The target was a GNAT family acetyltransferase from Lachnospiraceae.

Target sequence: MIDRHSLLALNFYKKSPFTGSDGNMRYRVEKIEFPIPDTEDEKEVKLQATIWPGPFAFAKTDEEKMTRQTADFSEEGLCALVDWLNEKQPEF

Starting nanobody, numbered sequentially rather than by an antibody scheme: QVQLVESGGGLVQPGGSLRLSCVASGFTDRPKYMNWFRQAPGKEREFVAGVFWDDGDTYYADSVKGRFTVSRDDAKNTVYLQMNSLKPEDTGVYYCKRVSDYYDDELWGQGTQVTVSS

Predicted complex (target, then binder):
Amino acid sequence: MIDRHSLLALNFYKKSPFTGSDGNMRYRVEKIEFPIPDTEDEKEVKLQATIWPGPFAFAKTDEEKMTRQTADFSEEGLCALVDWLNEKQPEF
Amino acid sequence: QVQLVESGGGLVQPGGSLRLSCVASGFTDRPKYMNWFRQAPGKEREFVAGVFWDDGDTYYADSVKGRFTVSRDDAKNTVYLQMNSLKPEDTGVYYCKRVSDYYDDELWGQGTQVTVSS
Repeated sequence: MIDRHSLLALNFYKKSPFTGSDGNMRYRVEKIEFPIPDTEDEKEVKLQATIWPGPFAFAKTDEEKMTRQTADFSEEGLCALVDWLNEKQPEF
Repeated sequence: QVQLVESGGGLVQPGGSLRLSCVASGFTDRPKYMNWFRQAPGKEREFVAGVFWDDGDTYYADSVKGRFTVSRDDAKNTVYLQMNSLKPEDTGVYYCKRVSDYYDDELWGQGTQVTVSS
């Protein structure tokens, strides 16, 4: 089971993805950006969790094995992703 | 064989200090970052502190900020955790975690026990 305190503070994700695992489930949580409609250069920032089965790291795992979920770039979004990770973990 | 070895734990009174070390060996790449985690009995592992390997920038859990300092020695593939003003709630087994693009981060050592008790 993944606890919110097993992940890092929100500000970490402004700079870097974070990777971890729970049993055979690997996960990566990261900032992503989407273009904002009706603007030329502005982007909306969100969090994304990616999960995949072990035993290999993100860069060595086929995209076909990956599942993703997005959330707002906020404390509430991180907590929602933790809930999603725990919901998915039994499938691994 | 890749390996992470934590050391430097012990028994200390509240207000005391300890310095932990984690030596990484057998890895063929540079880490992106290394983190310290801790686990008290019956609890999940929780994040404590970490360091980005390229620029040395550090980050901390709120519960240890101002009391703990992480540092690294790139030449020795070692990360350190200086723990000051220790409290009973800092008690647990301390583990380091190495994250890179190539190696699986499910590689945990045995950890090092820190006990803060009067």

All structures and binding effects described here were computed, and none was measured.

## Mutant 1: position 33

The substitution of Y to I at position 33, in CDR1, ranked lower than the starting nanobody, which remained the template. Binder Y33 had rested against target F12 and hydrogen-bonded to the backbone of target P17. The mutant could not be placed reliably on the target, possibly because a short, branched side chain was a poor replacement for a flat aromatic ring.

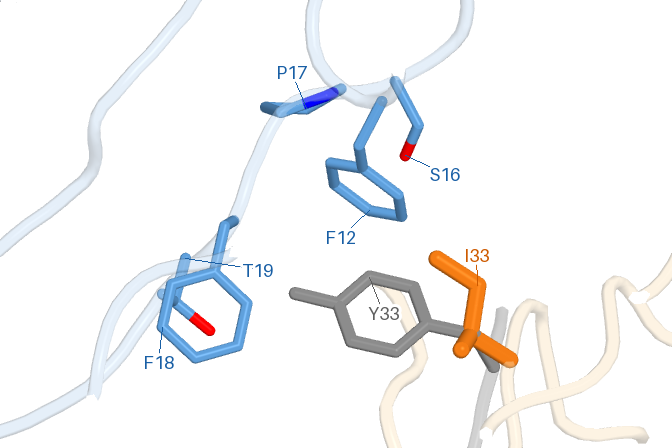
Y to I at position 33, with the old side chain in gray, the new one in orange and target F12, S16, P17, F18 and T19 in blue. In every panel, a dashed line is a polar contact in that particular model; some don't hold up in repeat predictions, and the text doesn't count them.

## Mutant 2: position 52

In CDR2, F to V at position 52 was predicted to be neutral and was not retained. The phenylalanine had lain against target F12, K15 and S16, whereas valine made no lasting contact. The pose shifted: binder Y33 moved from target F12 to lie against S16 and P17, giving up its hydrogen bond, and binder N35 reached F12. This rearrangement may have compensated for the missing ring.

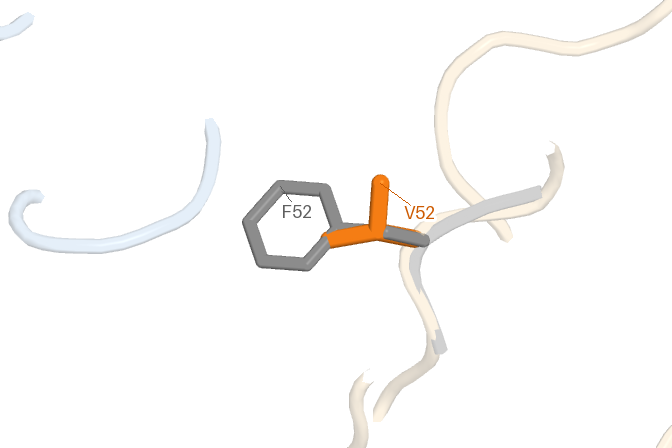
F to V at position 52, with the old binder superimposed on the new pose.

## Mutant 3: position 102

Changing Y to P at position 102, in CDR3, left predicted binding about the same, and the template was kept. The tyrosine had only grazed target K60, so there was probably little to lose when proline made no stable contact. Elsewhere, binder K32 gained a hydrogen bond to target S16, while binder Y33 and D105 lost theirs.

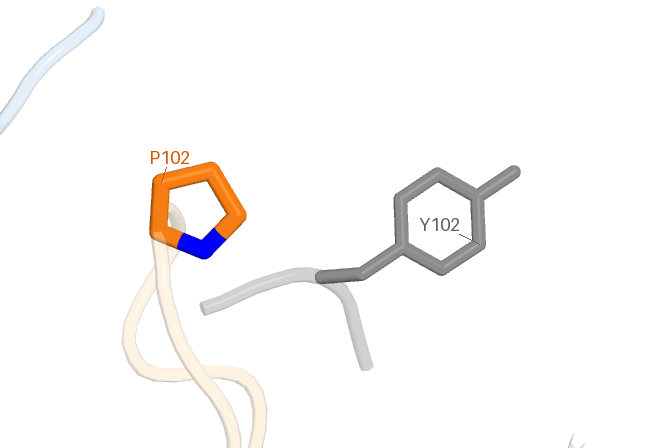
Y to P at position 102, with the old binder superimposed on the new pose.

## Mutant 4: position 105

The CDR3 substitution of D to N at position 105 was predicted to be harmless, but was not adopted. The amide preserved the aspartate's hydrogen bond to target T19, added another to its backbone and sat closely against that residue. The salt bridge between binder D104 and target R26 disappeared, however, which may have offset these additions.

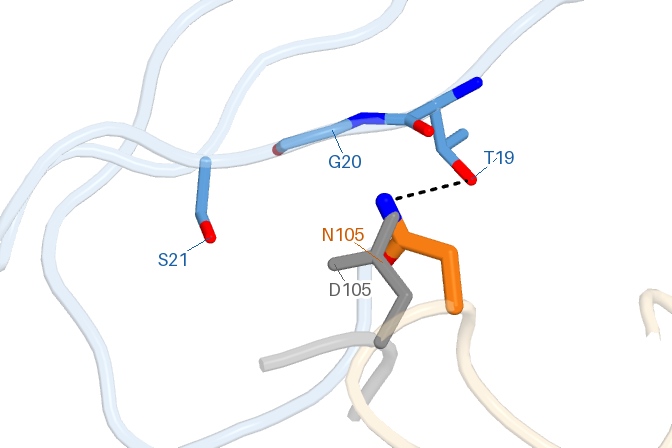
D to N at position 105, beside target T19, G20 and S21.

## Mutant 5: position 52

Predicted binding was weaker with F to L at position 52, and the template was unchanged. No dependable model of the complex emerged. Leucine is hydrophobic but lacks the flat face that phenylalanine presented to target F12, K15 and S16. Shape may therefore have mattered, although the contacts did not explain why the smaller valine had fared better.

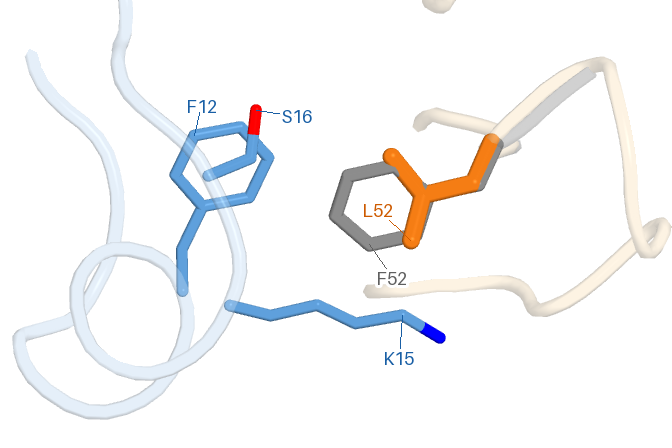
F to L at position 52, overlaid on the earlier pose near target F12, K15 and S16.

## Mutant 6: position 101

A mutant carrying D to Y at position 101 ranked level with the template and was set aside. Neither side chain at this CDR3 position engaged the target consistently, so the added ring apparently had no partner. Polar links from binder Y33, D104 and D105 to target P17, R26 and T19, respectively, were lost, suggesting that they contributed little at this stage.

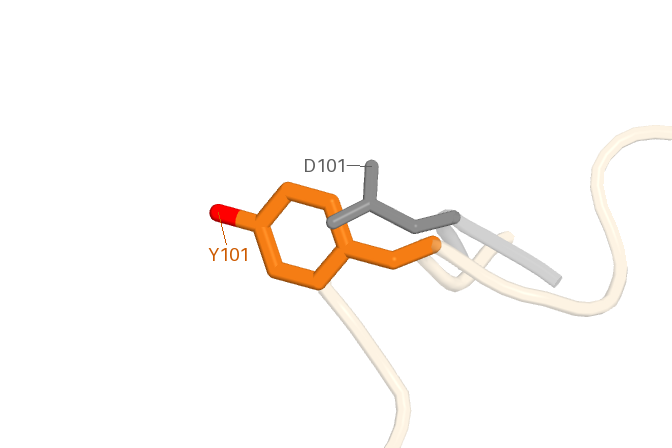
D to Y at position 101, with the old binder superimposed on the new pose.

## Mutant 7: position 55

The substitution of D to R at position 55, in CDR2, was predicted to be deleterious and was discarded. Binder D55 and D57 had both formed salt bridges with target K15. The mutant's placement was uncertain, but the likely cause was the removal of an acidic partner for that lysine, with a positive charge put in its place.

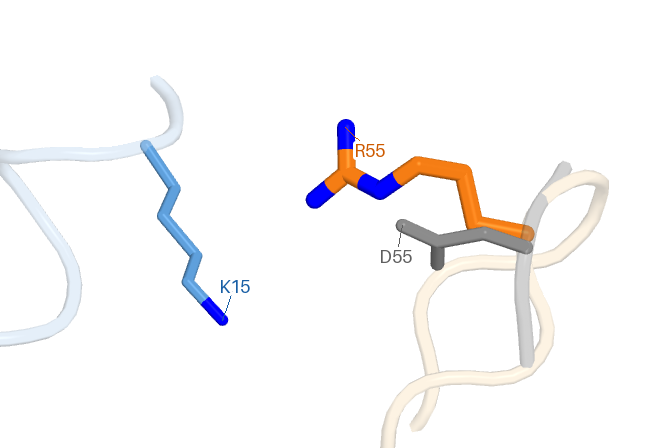
D to R at position 55, beside target K15.

## Mutant 8: position 105

With D to S at position 105, the ranking was essentially unchanged and the template stood. The shorter serine gave up the hydrogen bond to target T19 and only brushed target R26. Together with the asparagine mutant, this suggested that the template did not depend on a negative charge at this position.

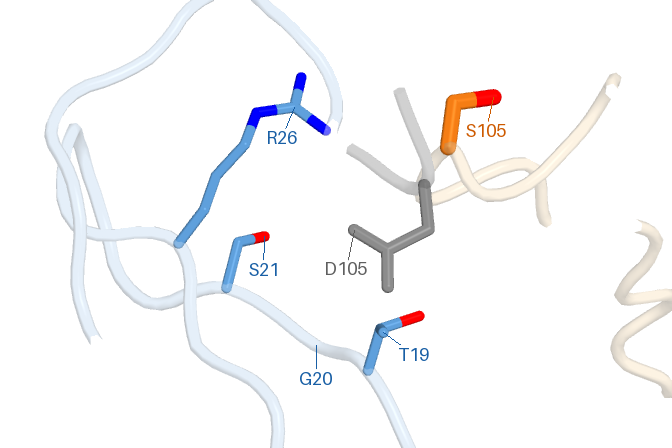
D to S at position 105, with target T19, G20, S21 and R26.

## Mutant 9: position 97

At the base of CDR3, K to Q at position 97 gave a predicted gain, and this mutant became the template. Lysine had hydrogen-bonded to the backbone of target T19, whereas glutamine made only glancing contact with target F18. Hydrogen bonds from binder Y33 to target P17 and from binder R45 to target S6 also disappeared. The contacts thus did not explain the gain, although removing a charge beside the hydrophobic F18 may have helped.

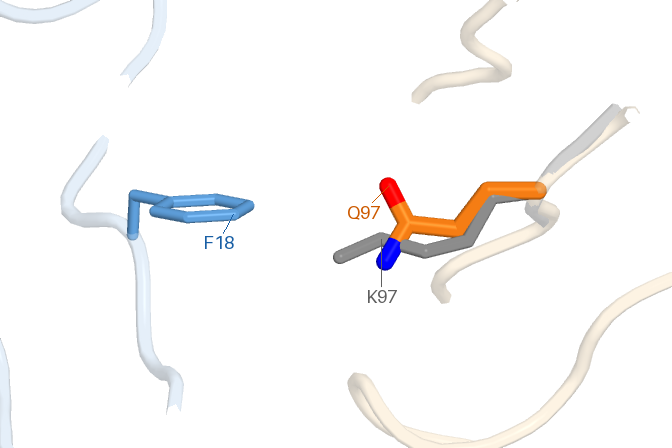
K to Q at position 97 near target F18, with the old binder superimposed on the new pose.

## Mutant 10: position 55

Changing D to V at position 55 produced a large predicted loss, so aspartate was kept. Valine cannot form a salt bridge with target K15, and the mutant had no well-defined binding mode. Since both a basic and a nonpolar replacement had ranked lower, the missing carboxylate was a more plausible common cause than charge repulsion alone.

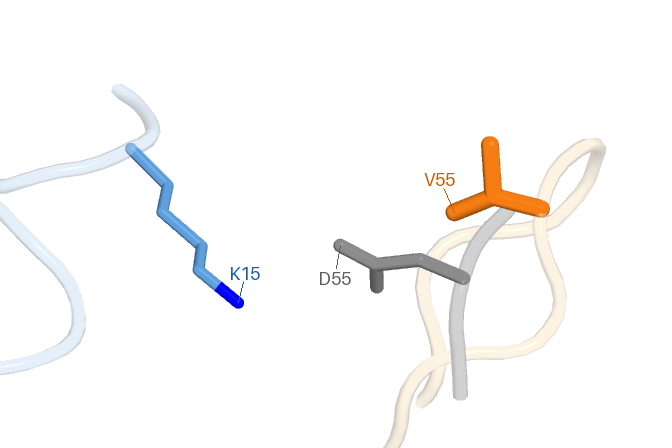
D to V at position 55, beside target K15.

## Mutant 11: position 33

The substitution of Y to F at position 33 was predicted to be beneficial and joined Q97 in the template. The tyrosine had already lost its hydrogen bond and simply leaned on target F12. Phenylalanine contacted both F12 and F18 of the target, and binder Q97 also settled against F18. Removing the hydroxyl probably suited this nonpolar surface while preserving the ring.

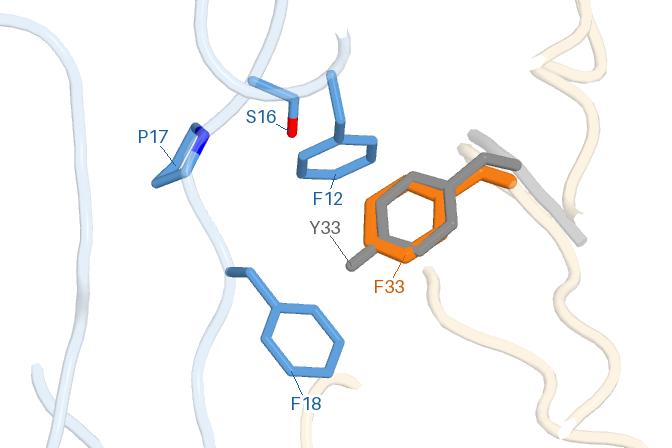
Y to F at position 33, with target F12, S16, P17 and F18.

## Mutant 12: position 52

The mutant with F to E at position 52 ranked far lower and was not carried forward. Although glutamate could in principle pair with target K15, no reliable complex was obtained. The substitution presumably sacrificed the ring's contacts with target F12, K15 and S16 while bringing a strongly hydrated charge up to an aromatic surface.

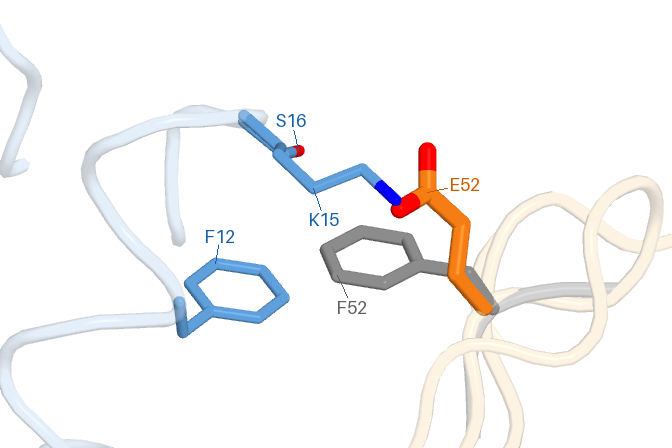
F to E at position 52, overlaid on the earlier pose near target F12, K15 and S16.

## Mutant 13: position 33

After a change of F to I at position 33, predicted binding was much weaker, and phenylalanine stayed. Its ring had spanned target F12 and F18, whereas the isoleucine mutant could not be positioned with confidence. Isoleucine had now ranked below both aromatic residues, implying that hydrophobicity was insufficient without the reach and flatness of a ring.

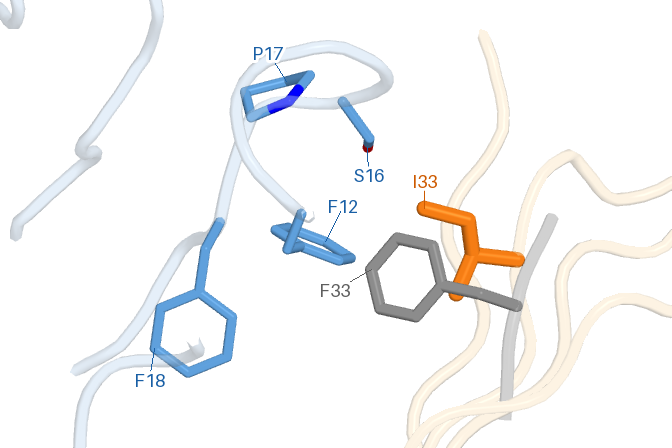
F to I at position 33, with target F12, S16, P17 and F18.

## Mutant 14: positions 97 and 102

Together, Q to Y at position 97 and Y to D at position 102 were predicted to be very harmful, leaving the template unchanged. Binder Y97 maintained contact with target F18 and added a hydrogen bond to the backbone of target T19. Position 102 had no persistent contact before or after, and binder F37 lost contact with target L8. These modest changes did not account for so large a loss, and neither substitution could be blamed individually.

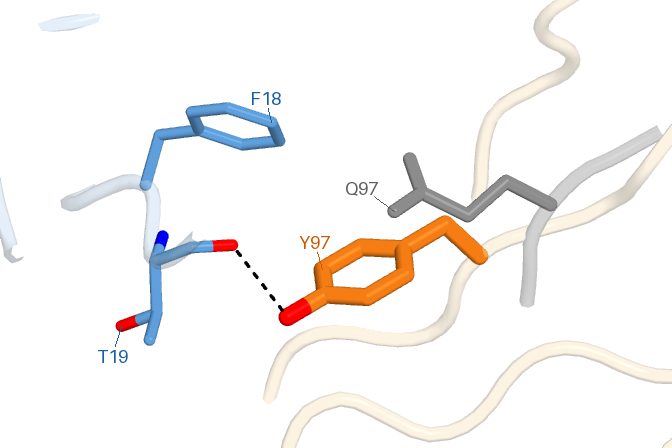
Q to Y at position 97, beside target F18 and T19.

## Mutant 15: position 35

In CDR1, N to L at position 35 was predicted to be helpful and entered the template. Asparagine had only skimmed target L8 and F18, but the similarly sized leucine fitted against both. Binder F33 and Q97 loosened from target F18, while binder Y59 reached target N11. Matching a hydrophobic patch with a nonpolar side chain in place of an amide was the likely advantage.

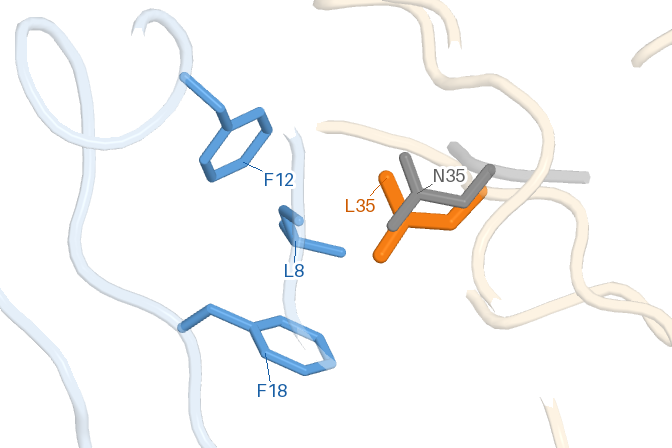
N to L at position 35, with target L8, F12 and F18.

## Mutant 16: positions 29 and 97

The combination of D to S at position 29 and Q to Y at position 97 ranked higher, and both were carried forward. Position 29, in CDR1, made no sustained contact in either form. Where glutamine had lightly touched target F18 and T19, tyrosine lay against F18 and hydrogen-bonded to the T19 backbone. Binder F33, L35 and Y103 gained contacts with target S16, F12 and K60, respectively.

Tyrosine offered a plausible explanation, but its effect was not isolated. The contrast with mutant 14 could have reflected either accompanying substitution or the arrival of binder L35.

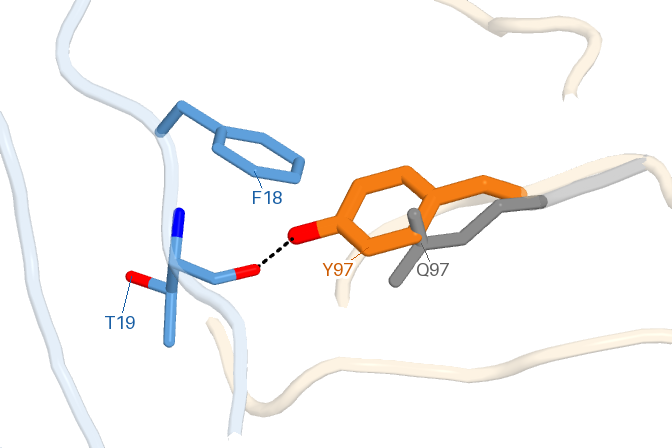
Q to Y at position 97, beside target F18 and T19.

## Mutant 17: position 52

Substituting F to G at position 52 led to a large predicted loss, and the template was retained. With no side chain, this position no longer engaged target F12, K15 or S16. Binder F33 reached K15, but binder L35 and Y59 lost their respective contacts with F12 and K15, and binder D105 lost a salt bridge to target R26. Unlike in the valine mutant, neighboring residues apparently could not compensate.

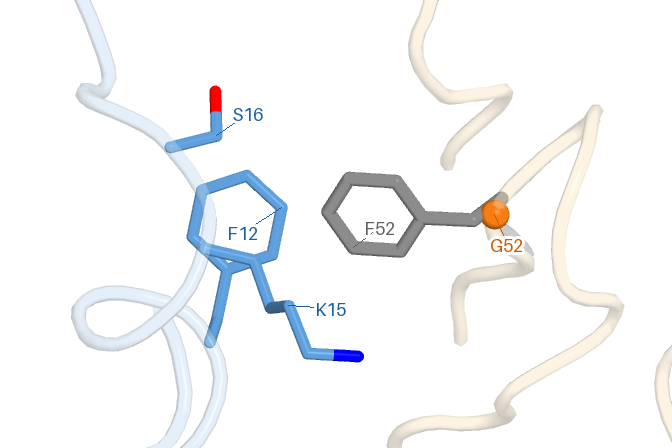
F to G at position 52, with target F12, K15 and S16.

## Mutant 18: position 103

In CDR3, Y to V at position 103 was predicted to be strongly deleterious and was rejected. Tyrosine had lain against target K60, whereas valine contacted target P17 and F18. The salt bridge with target R26 passed from binder D105 to E106, and these two residues lost their contacts with target A57 and G20, respectively. The long aromatic side chain may have held the loop in a more favorable arrangement.

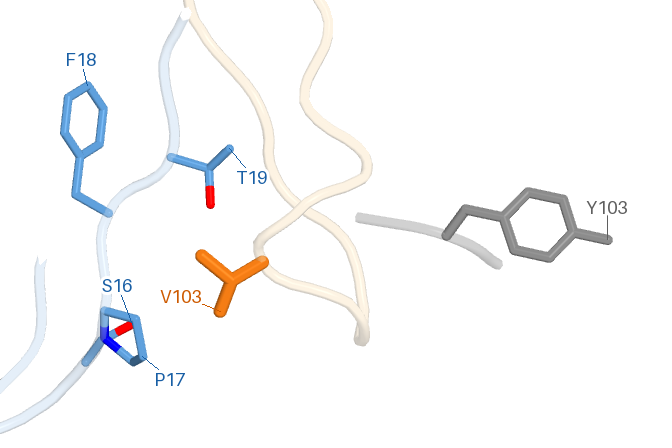
Y to V at position 103 near target S16, P17, F18 and T19, with the old binder superimposed on the new pose.

## The final design and the target's preferences

Mutant 16 was the best design overall, ranking far higher than the starting nanobody, and its interface was predicted with confidence. It carried D to S at position 29, Y to F at position 33, N to L at position 35 and K to Y at position 97, the last by way of glutamine.

Final sequence: QVQLVESGGGLVQPGGSLRLSCVASGFTSRPKFMLWFRQAPGKEREFVAGVFWDDGDTYYADSVKGRFTVSRDDAKNTVYLQMNSLKPEDTGVYYCYRVSDYYDDELWGQGTQVTVSS

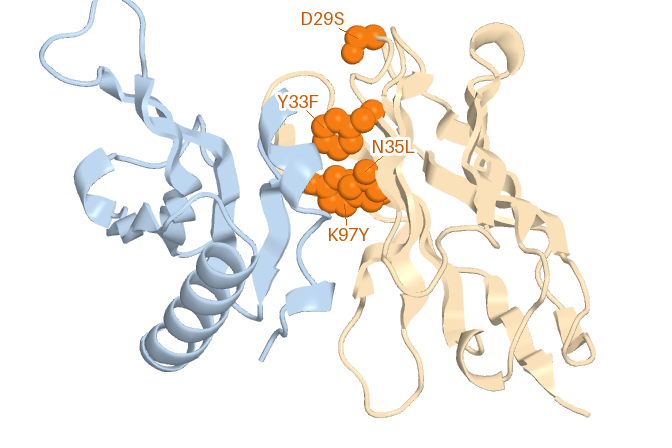
The final complex, with the target in pale blue, the binder in pale orange and side chains differing from the start as orange spheres.

The predictions favored a binder that covered target L8, F12 and F18 with well-fitting hydrophobic side chains. This meant phenylalanine at binder positions 33 and 52, leucine at 35 and an uncharged residue at 97, where tyrosine appeared in the best design but was never tested alone. Binder F37, F47 and Y59 completed this surface, and framework residues 44 to 47 met the target's N-terminal segment, although none of these was varied.

Around that core, the predictions favored aspartate at binder position 55, which joined binder D57 in pairing with target K15, and tyrosine at 103, against target K60. Positions 101, 102 and 105 tolerated the single substitutions tried without benefiting from them. The changes to avoid were isoleucine at 33, leucine, glutamate or glycine at 52, loss of the acid at 55, valine at 103 and the pairing of tyrosine at 97 with aspartate at 102. Overall, nonpolar fit and the charge pairing with target K15 appeared to be better guides to predicted binding than added hydrogen bonds.